# Swapping side chains on a minibinder for a response regulatory domain

The target is the Response regulatory domain-containing protein from Bacteria candidate phyla.

Target sequence: MRATPLAGVRILLVDDDELVRDSLQEFFVECGAVVVAAASARAGLKAFTQAPPDVLVSDLRMPPGEDGFWLIAAVRALRPEQGGEVPAVAVTGDVIAASQAMAAGFHAVHGKPPRLPDLAALVARLAGVA

Starting binder sequence: NEEEELEEIYRFLKRLLRLLKRQLRRVERYIRRRARDADDDDDDDDEERTRRAYAWQQLLERWIYDIEQAIEEIEEALA

This is the structural model for those sequences.
Amino acid sequence: MRATPLAGVRILLVDDDELVRDSLQEFFVECGAVVVAAASARAGLKAFTQAPPDVLVSDLRMPPGEDGFWLIAAVRALRPEQGGEVPAVAVTGDVIAASQAMAAGFHAVHGKPPRLPDLAALVARLAGVA
Amino acid sequence: NEEEELEEIYRFLKRLLRLLKRQLRRVERYIRRRARDADDDDDDDDEERTRRAYAWQQLLERWIYDIEQAIEEIEEALA
């Protein structure tokens, strides 16, 4: 792993758990990424359309309200120039939700708690910098 | 070269370890505060928040352990 494995990579991080969201954001920033964080699927979609990221990292379960499945469906309905084909990673501890994520439009699924080196490597690869 | 690359990774992991330990201390204070303020009428939202904090504590402890092992391996390689 390089010292800044995500240098310049723009990440949209969506997770309703403040503690996990803050921890992952600090981790990605330490890796050199530019991070926008959102606490809900709706806030995530708003941030996405304002500035499409290089990689979307999203939780699947975000009660109450819309979840990560809603978010990825909305993103995939966008045109490619609006980010509709963005690489996306689902981060979840829910085994059933994980089994559905690839069909929903995510490129990869990572468990909770994530292993940080593996998650950084996955994001770097999907962003095309590794 | 390879040694320079290991030294860069080593410095990065040391910074990351410091960050994760700071986060762990924050979570531990949060958990202690919730335990002190708990009463007999805890609701479902309080139980969920407590459960999430313990899960996050376990996540941070695992991350710290993994990073410490990686640092140890690099220190052996640089010796």

Every structure here is predicted and every outcome comes from comparing computed interfaces, so nothing has been measured.

## 1. E8M, I9L, F12N and L60M

What happens when the starting binder takes E8M, I9L and F12N in helix 1 and L60M in helix 2?

The variant is inferior by the score. Neither it nor the starting design can be placed reliably on the target, so contacts cannot explain the difference. The starting design remains the parent, the best design so far.

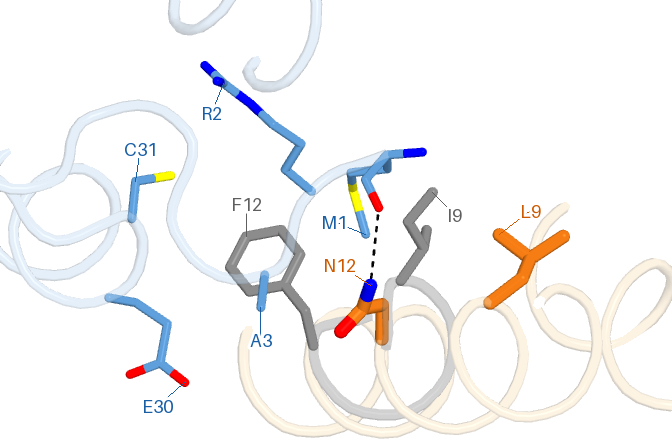
Binder swaps F12N and I9L are shown with old side chains in gray, new ones in orange, and target M1, R2, A3, E30 and C31 in blue. Each close-up shows one of several predicted models, with close polar atoms joined by dashes; the text counts only contacts that most of the models share.

## 2. I9D

How does I9D, which puts an acid in helix 1, compare with the parent?

Computed binding goes up, and the variant becomes the parent. The binder now has a defined position, with D9 just grazing target M1. Aspartate may suit the neighborhood of positively charged target R2, though so faint a contact explains little.

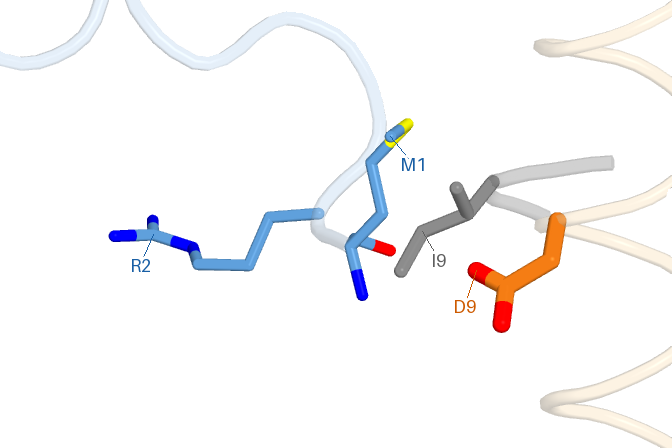
Binder swap I9D appears with target M1 and R2.

## 3. L16M

What does L16M do in helix 1?

It gives a poorer predicted binder and is dropped. Binder L16 rests against target F27, whereas with methionine the binder's placement becomes uncertain. A more flexible side chain may provide too little support in this particular parent.

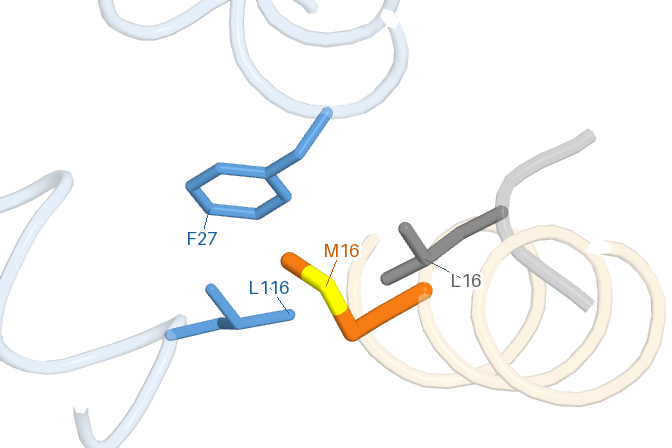
Binder swap L16M appears with target F27 and L116.

## 4. Q23I and W56F

How does pairing Q23I in helix 1 with W56F in helix 2 turn out?

The variant is far superior by the score, and both swaps enter the parent. Binder Q23 lies against target S23 and hydrogen-bonds to its backbone, while I23 only brushes target S23, E26, F27 and L116. The smaller ring of F56 keeps tryptophan's contacts with target S23, P113 and P114 but gives up L24.

Elsewhere, binder R26 gains packing against target D22, and binder R33 forms a salt bridge with target E18. Binder F12 and L16 lose their packing against target P5 and F27, respectively, and binder R52 loses its salt bridge to target D17. These scattered changes suggest that the helices settle differently, but neither swap can be credited alone.

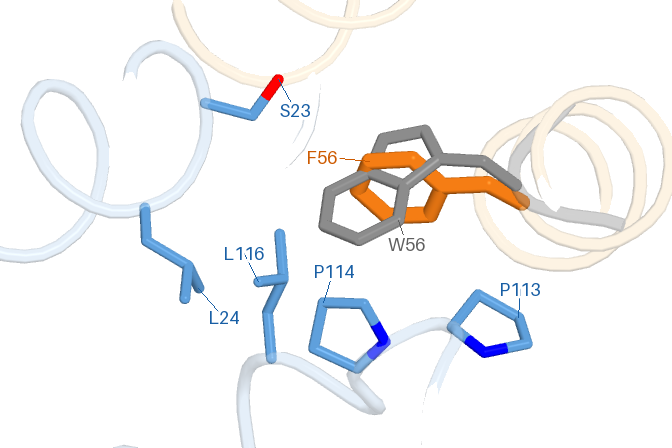
Binder swap W56F is drawn with target S23, L24, P113, P114 and L116.

## 5. L19H and R52F

What follows from L19H in helix 1 together with R52F in helix 2?

Computed binding goes down sharply, so the parent stands. Binder L19 nestles against target E26, F27 and E30, and binder R52 against target G93 and K112, but the variant has no dependable placement. Histidine may be too polar for the first site, or phenylalanine too rigid for the second; the effects cannot be separated.

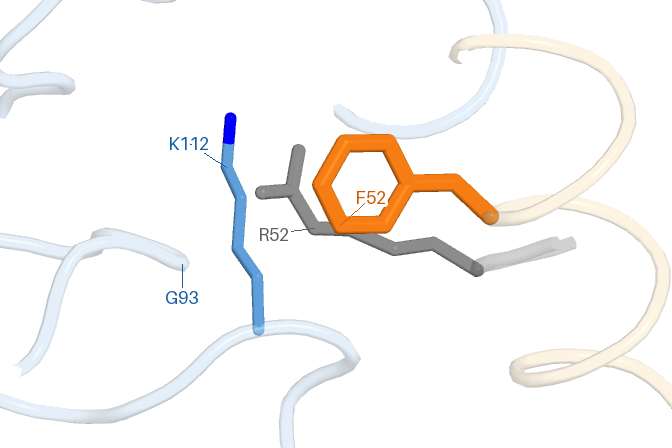
Binder swap R52F is drawn with target G93 and K112.

## 6. Y30G

What is the effect of removing a helix 1 side chain with Y30G?

The swap is strongly disfavored by the calculation and is discarded. Binder Y30 covers target E18 and L19, while glycine scarcely reaches the latter. Binder R26 and V27 also lose their packing against target L19, as does binder R52 against target K112. Binder R34 picks up target L19 and a salt bridge to target D17, evidently without making up the loss. Both the missing ring and glycine's tendency to loosen helices may contribute.

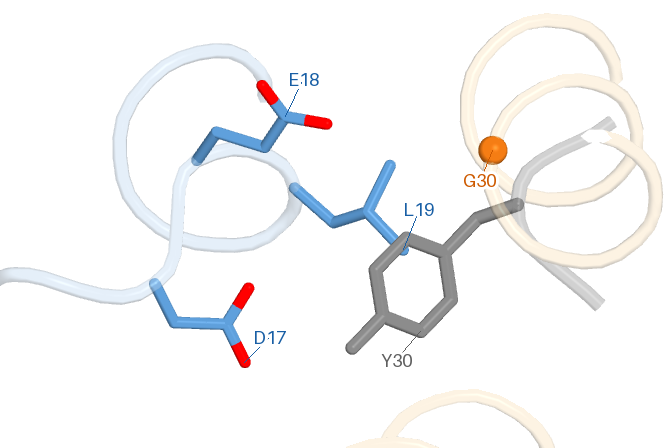
Binder swap Y30G appears with target D17, E18 and L19.

## 7. R33E

Does reversing a charge in helix 1 with R33E matter?

Computed binding is about the same, and the parent keeps R33. The arginine forms a salt bridge with target E18, whereas glutamate finds no lasting partner. That bridge seems to contribute little, as is common for ion pairs exposed to water.

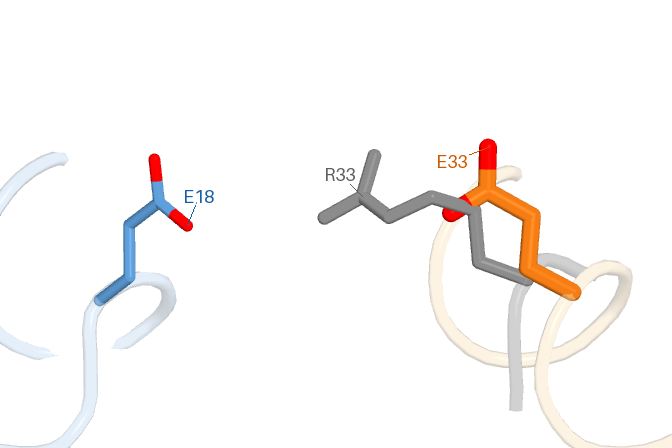
Binder swap R33E appears with target E18.

## 8. Y30L

How does the binder respond to Y30L, an aliphatic side chain in place of the ring?

It becomes a much poorer predicted binder, so Y30 stays. Leucine holds target L19 but misses target E18, and binder R26 slips off target L19. New packing appears between binder L16 and target F27, binder I23 and target S23, and binder F56 and target L19, without rescuing the result. Hydrophobicity alone appears insufficient at position 30; reach or shape probably matters too.

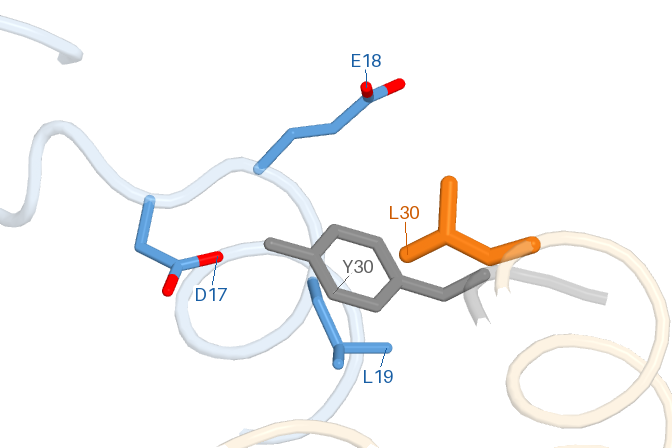
Binder swap Y30L is drawn with target D17, E18 and L19.

## 9. L16F and R49I

What comes of combining L16F in helix 1 with R49I in helix 2?

The variant is far inferior by the score and is set aside. In the parent, binder L16 skims target F27, while binder R49 forms a salt bridge with target D16 and leans on target D17. After the swaps, the binder's position is unresolved. Isoleucine cannot pair with those acids, and phenylalanine may fit poorly at position 16, so either swap could be responsible.

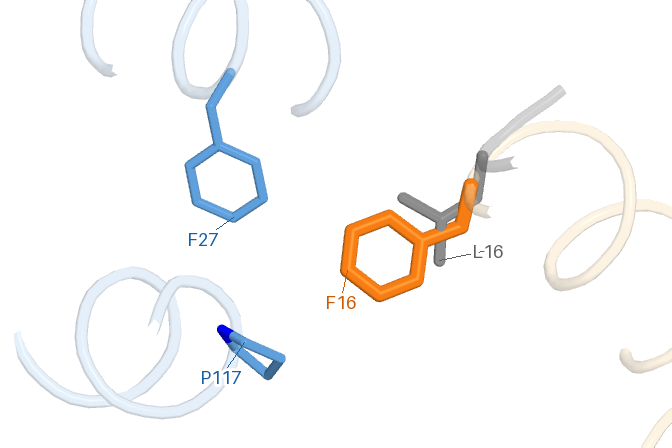
Binder swap L16F is drawn with target F27 and P117.

## 10. Y30M

Where does Y30M, with its long, flexible side chain, stand against the parent?

Computed binding goes down, and tyrosine is retained. Methionine reaches both target E18 and L19, as tyrosine does, which may be why it costs less than glycine or leucine. The shared contacts do not explain the remaining gap, though tyrosine's flat ring or hydroxyl could supply something methionine lacks.

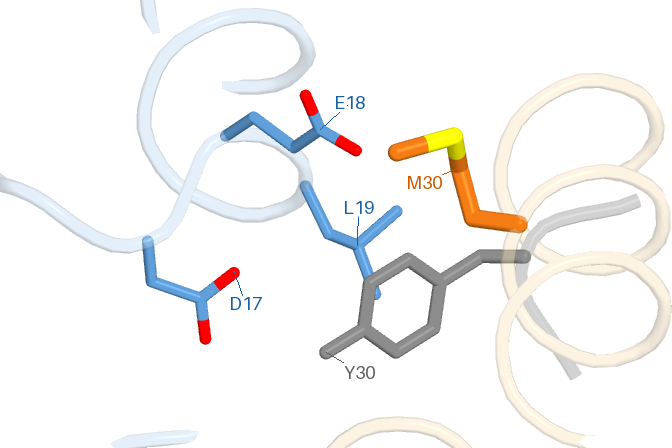
Binder swap Y30M appears with target D17, E18 and L19.

## 11. D45E

What does lengthening an acid in helix 2 with D45E change?

The variant is about level by the score, and the parent is unchanged. Binder D45 grazes target R61, while E45 grazes target P63 instead. Keeping the charge and trading one marginal contact for another plausibly makes little difference.

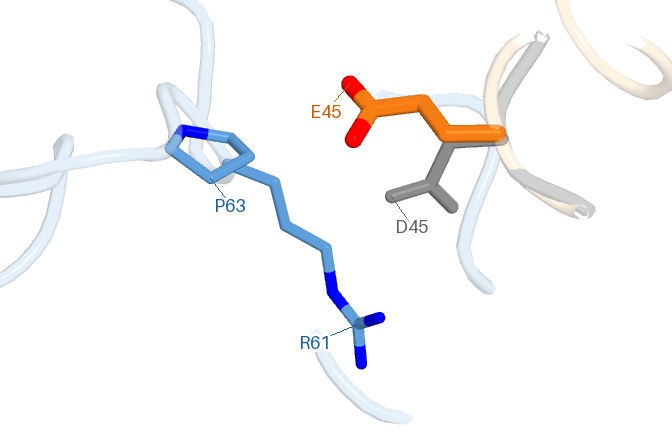
Binder swap D45E appears with target R61 and P63.

## 12. L16M and D46I

How does L16M fare in the current parent when joined by D46I in helix 2?

The calculation has no real preference, and neither swap is kept. Binder M16 sits more fully against target F27 than leucine does, and binder I23 settles onto target S23. Position 46 makes no consistent target contact with either side chain. The added packing may be worth little, or D46I may offset it.

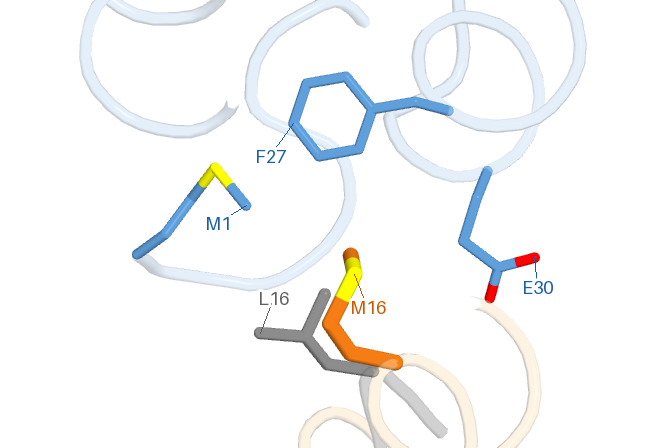
Binder swap L16M is drawn with target M1, F27 and E30.

## 13. F56H

What happens when F56H exchanges one ring for another in helix 2?

Computed binding goes down steeply, so F56 stays. Phenylalanine lies against target S23, P113 and P114, but with histidine no trustworthy arrangement emerges. Proline rings pair well with aromatic faces, and the smaller, more polar histidine probably covers this patch inadequately.

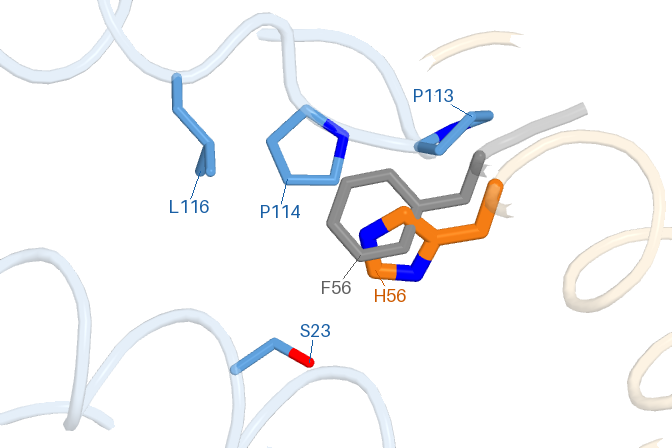
Binder swap F56H is drawn with target S23, P113, P114 and L116.

## 14. L59Y

How does L59Y in helix 2 affect the prediction?

The swap is disfavored by the calculation and is not adopted. Binder L59 presses against target P113 and R115. Tyrosine keeps target R115 and hydrogen-bonds to the backbone of target L116, but leaves P113, while binder R52 loses its packing against target K112. The hydrogen bond apparently does not repay the poorer fit along this loop.

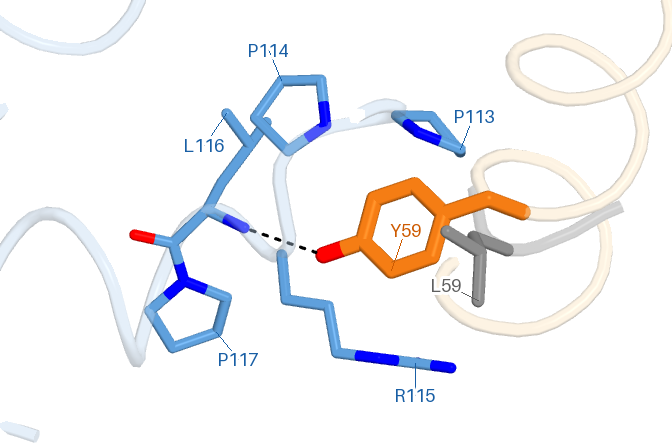
Binder swap L59Y appears with target P113, P114, R115, L116 and P117.

## 15. L19F

What results from the helix 1 swap L19F?

The variant is a far poorer predicted binder, and the parent keeps leucine. Binder L19 spans target E26, F27 and E30, of which phenylalanine retains only E30. Binder I23 gains packing against target S23, but binder R26 loses target D22 and binder R52 loses target K112. The bulkier ring likely fits badly against the target helix and shifts the binder.

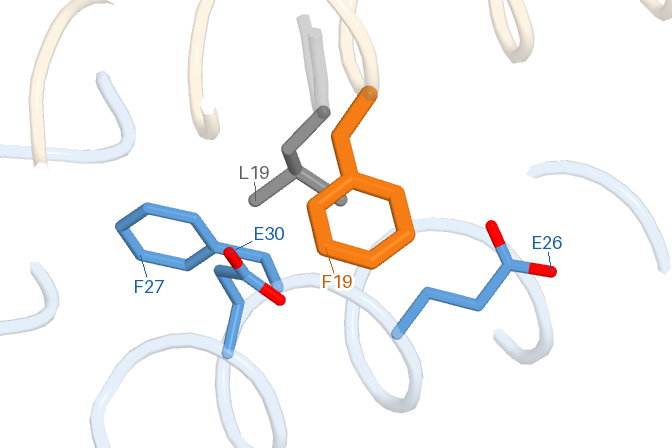
Binder swap L19F appears with target E26, F27 and E30.

## 16. R52M

What does removing a positive charge from helix 2 with R52M do?

The variant is superior by the score and becomes the parent. Binder R52 lies against target G93 and K112. Methionine keeps K112 and trades G93 for target V20 and P113, although binder W63 loses its packing against target F27. A flexible, uncharged chain probably suits these nonpolar surfaces and avoids placing a positive charge beside the target's lysine.

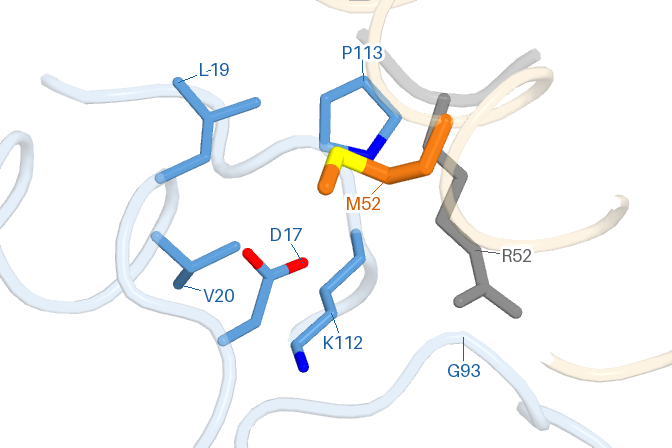
Binder swap R52M is drawn with target D17, L19, V20, G93, K112 and P113.

## 17. F12Y, L16M, E48A and W63Y

How do F12Y and L16M in helix 1 perform alongside E48A and W63Y in helix 2?

The combination is favored by the calculation, and all of it passes into the parent. Binder Y12 keeps phenylalanine's contact with target R2 and adds target A3. Binder M16 reaches target F27, where leucine has no stable contact in the preceding parent. Binder Y63 keeps target P117 but gives up target L116, and position 48 has no steady partner before or after.

The added packing from helix 1 may explain the gain, but no swap is isolated. Having appeared in poorer, level and better variants, L16M cannot be assumed helpful by itself.

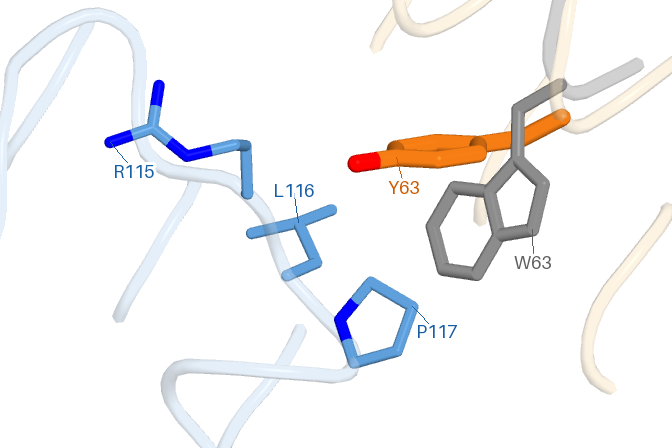
Binder swap W63Y is drawn with target R115, L116 and P117.

## 18. L13A

Does shortening a helix 1 side chain with L13A make a difference?

Computed binding holds roughly steady, and L13 is retained. Neither leucine nor alanine makes a persistent target contact here, which probably accounts for the tolerance.

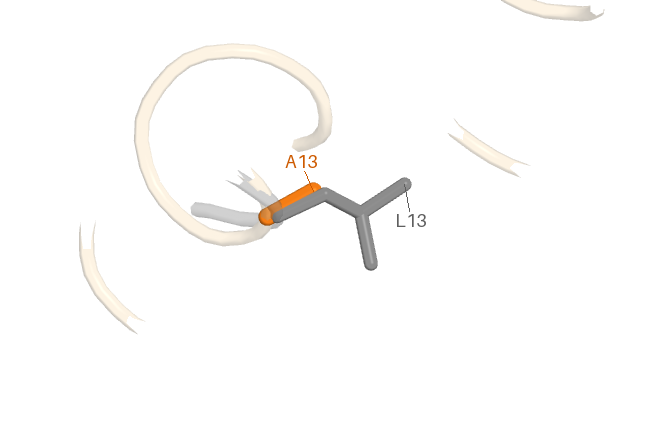
Binder swap L13A is shown with no target residue near enough to draw.

## The resulting design and what the predictions favor

The best design overall is variant 17, a far better predicted binder than the start, with a confidently modelled interface. It carries I9D, F12Y, L16M, Q23I, E48A, R52M, W56F and W63Y.

Final binder sequence: NEEEELEEDYRYLKRMLRLLKRILRRVERYIRRRARDADDDDDDDDEARTRMAYAFQQLLERYIYDIEQAIEEIEEALA

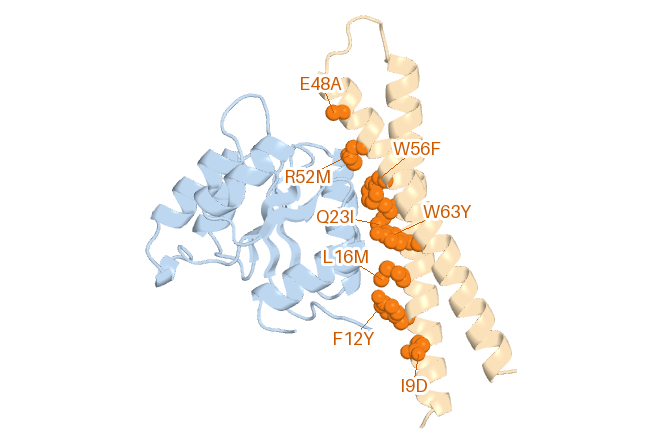
The whole final complex is shown with the target in pale blue, the binder in pale orange, and side chains that differ from the start as orange spheres.

On binder helix 2, the predictions favor well-fitted nonpolar side chains along the target loop from K112 to R115: flexible methionine at 52, a phenylalanine ring at 56 against the prolines, and leucine at 59. On helix 1, they favor leucine at 19, against target E26, F27 and E30, and tyrosine at 30, which covers target E18 and L19 and, in the final model, hydrogen-bonds to target D17.

Complementary charges surround this core. Binder D9 pairs with target R2, binder R15 with target E30, binder R22 and R26 with target E26, and binder R49 with target D16. Of these, only D9 is supported by a swap made alone. Binder positions 13, 33 and 45 tolerate the changes tried, even the loss of a salt bridge at 33.

The predictions disfavor replacing binder Y30 with glycine, leucine or methionine, putting histidine at 56, or enlarging the leucines at 19 and 59 into aromatic rings. At these core positions, they favor preserving side-chain shape and close packing over adding bulk or polarity.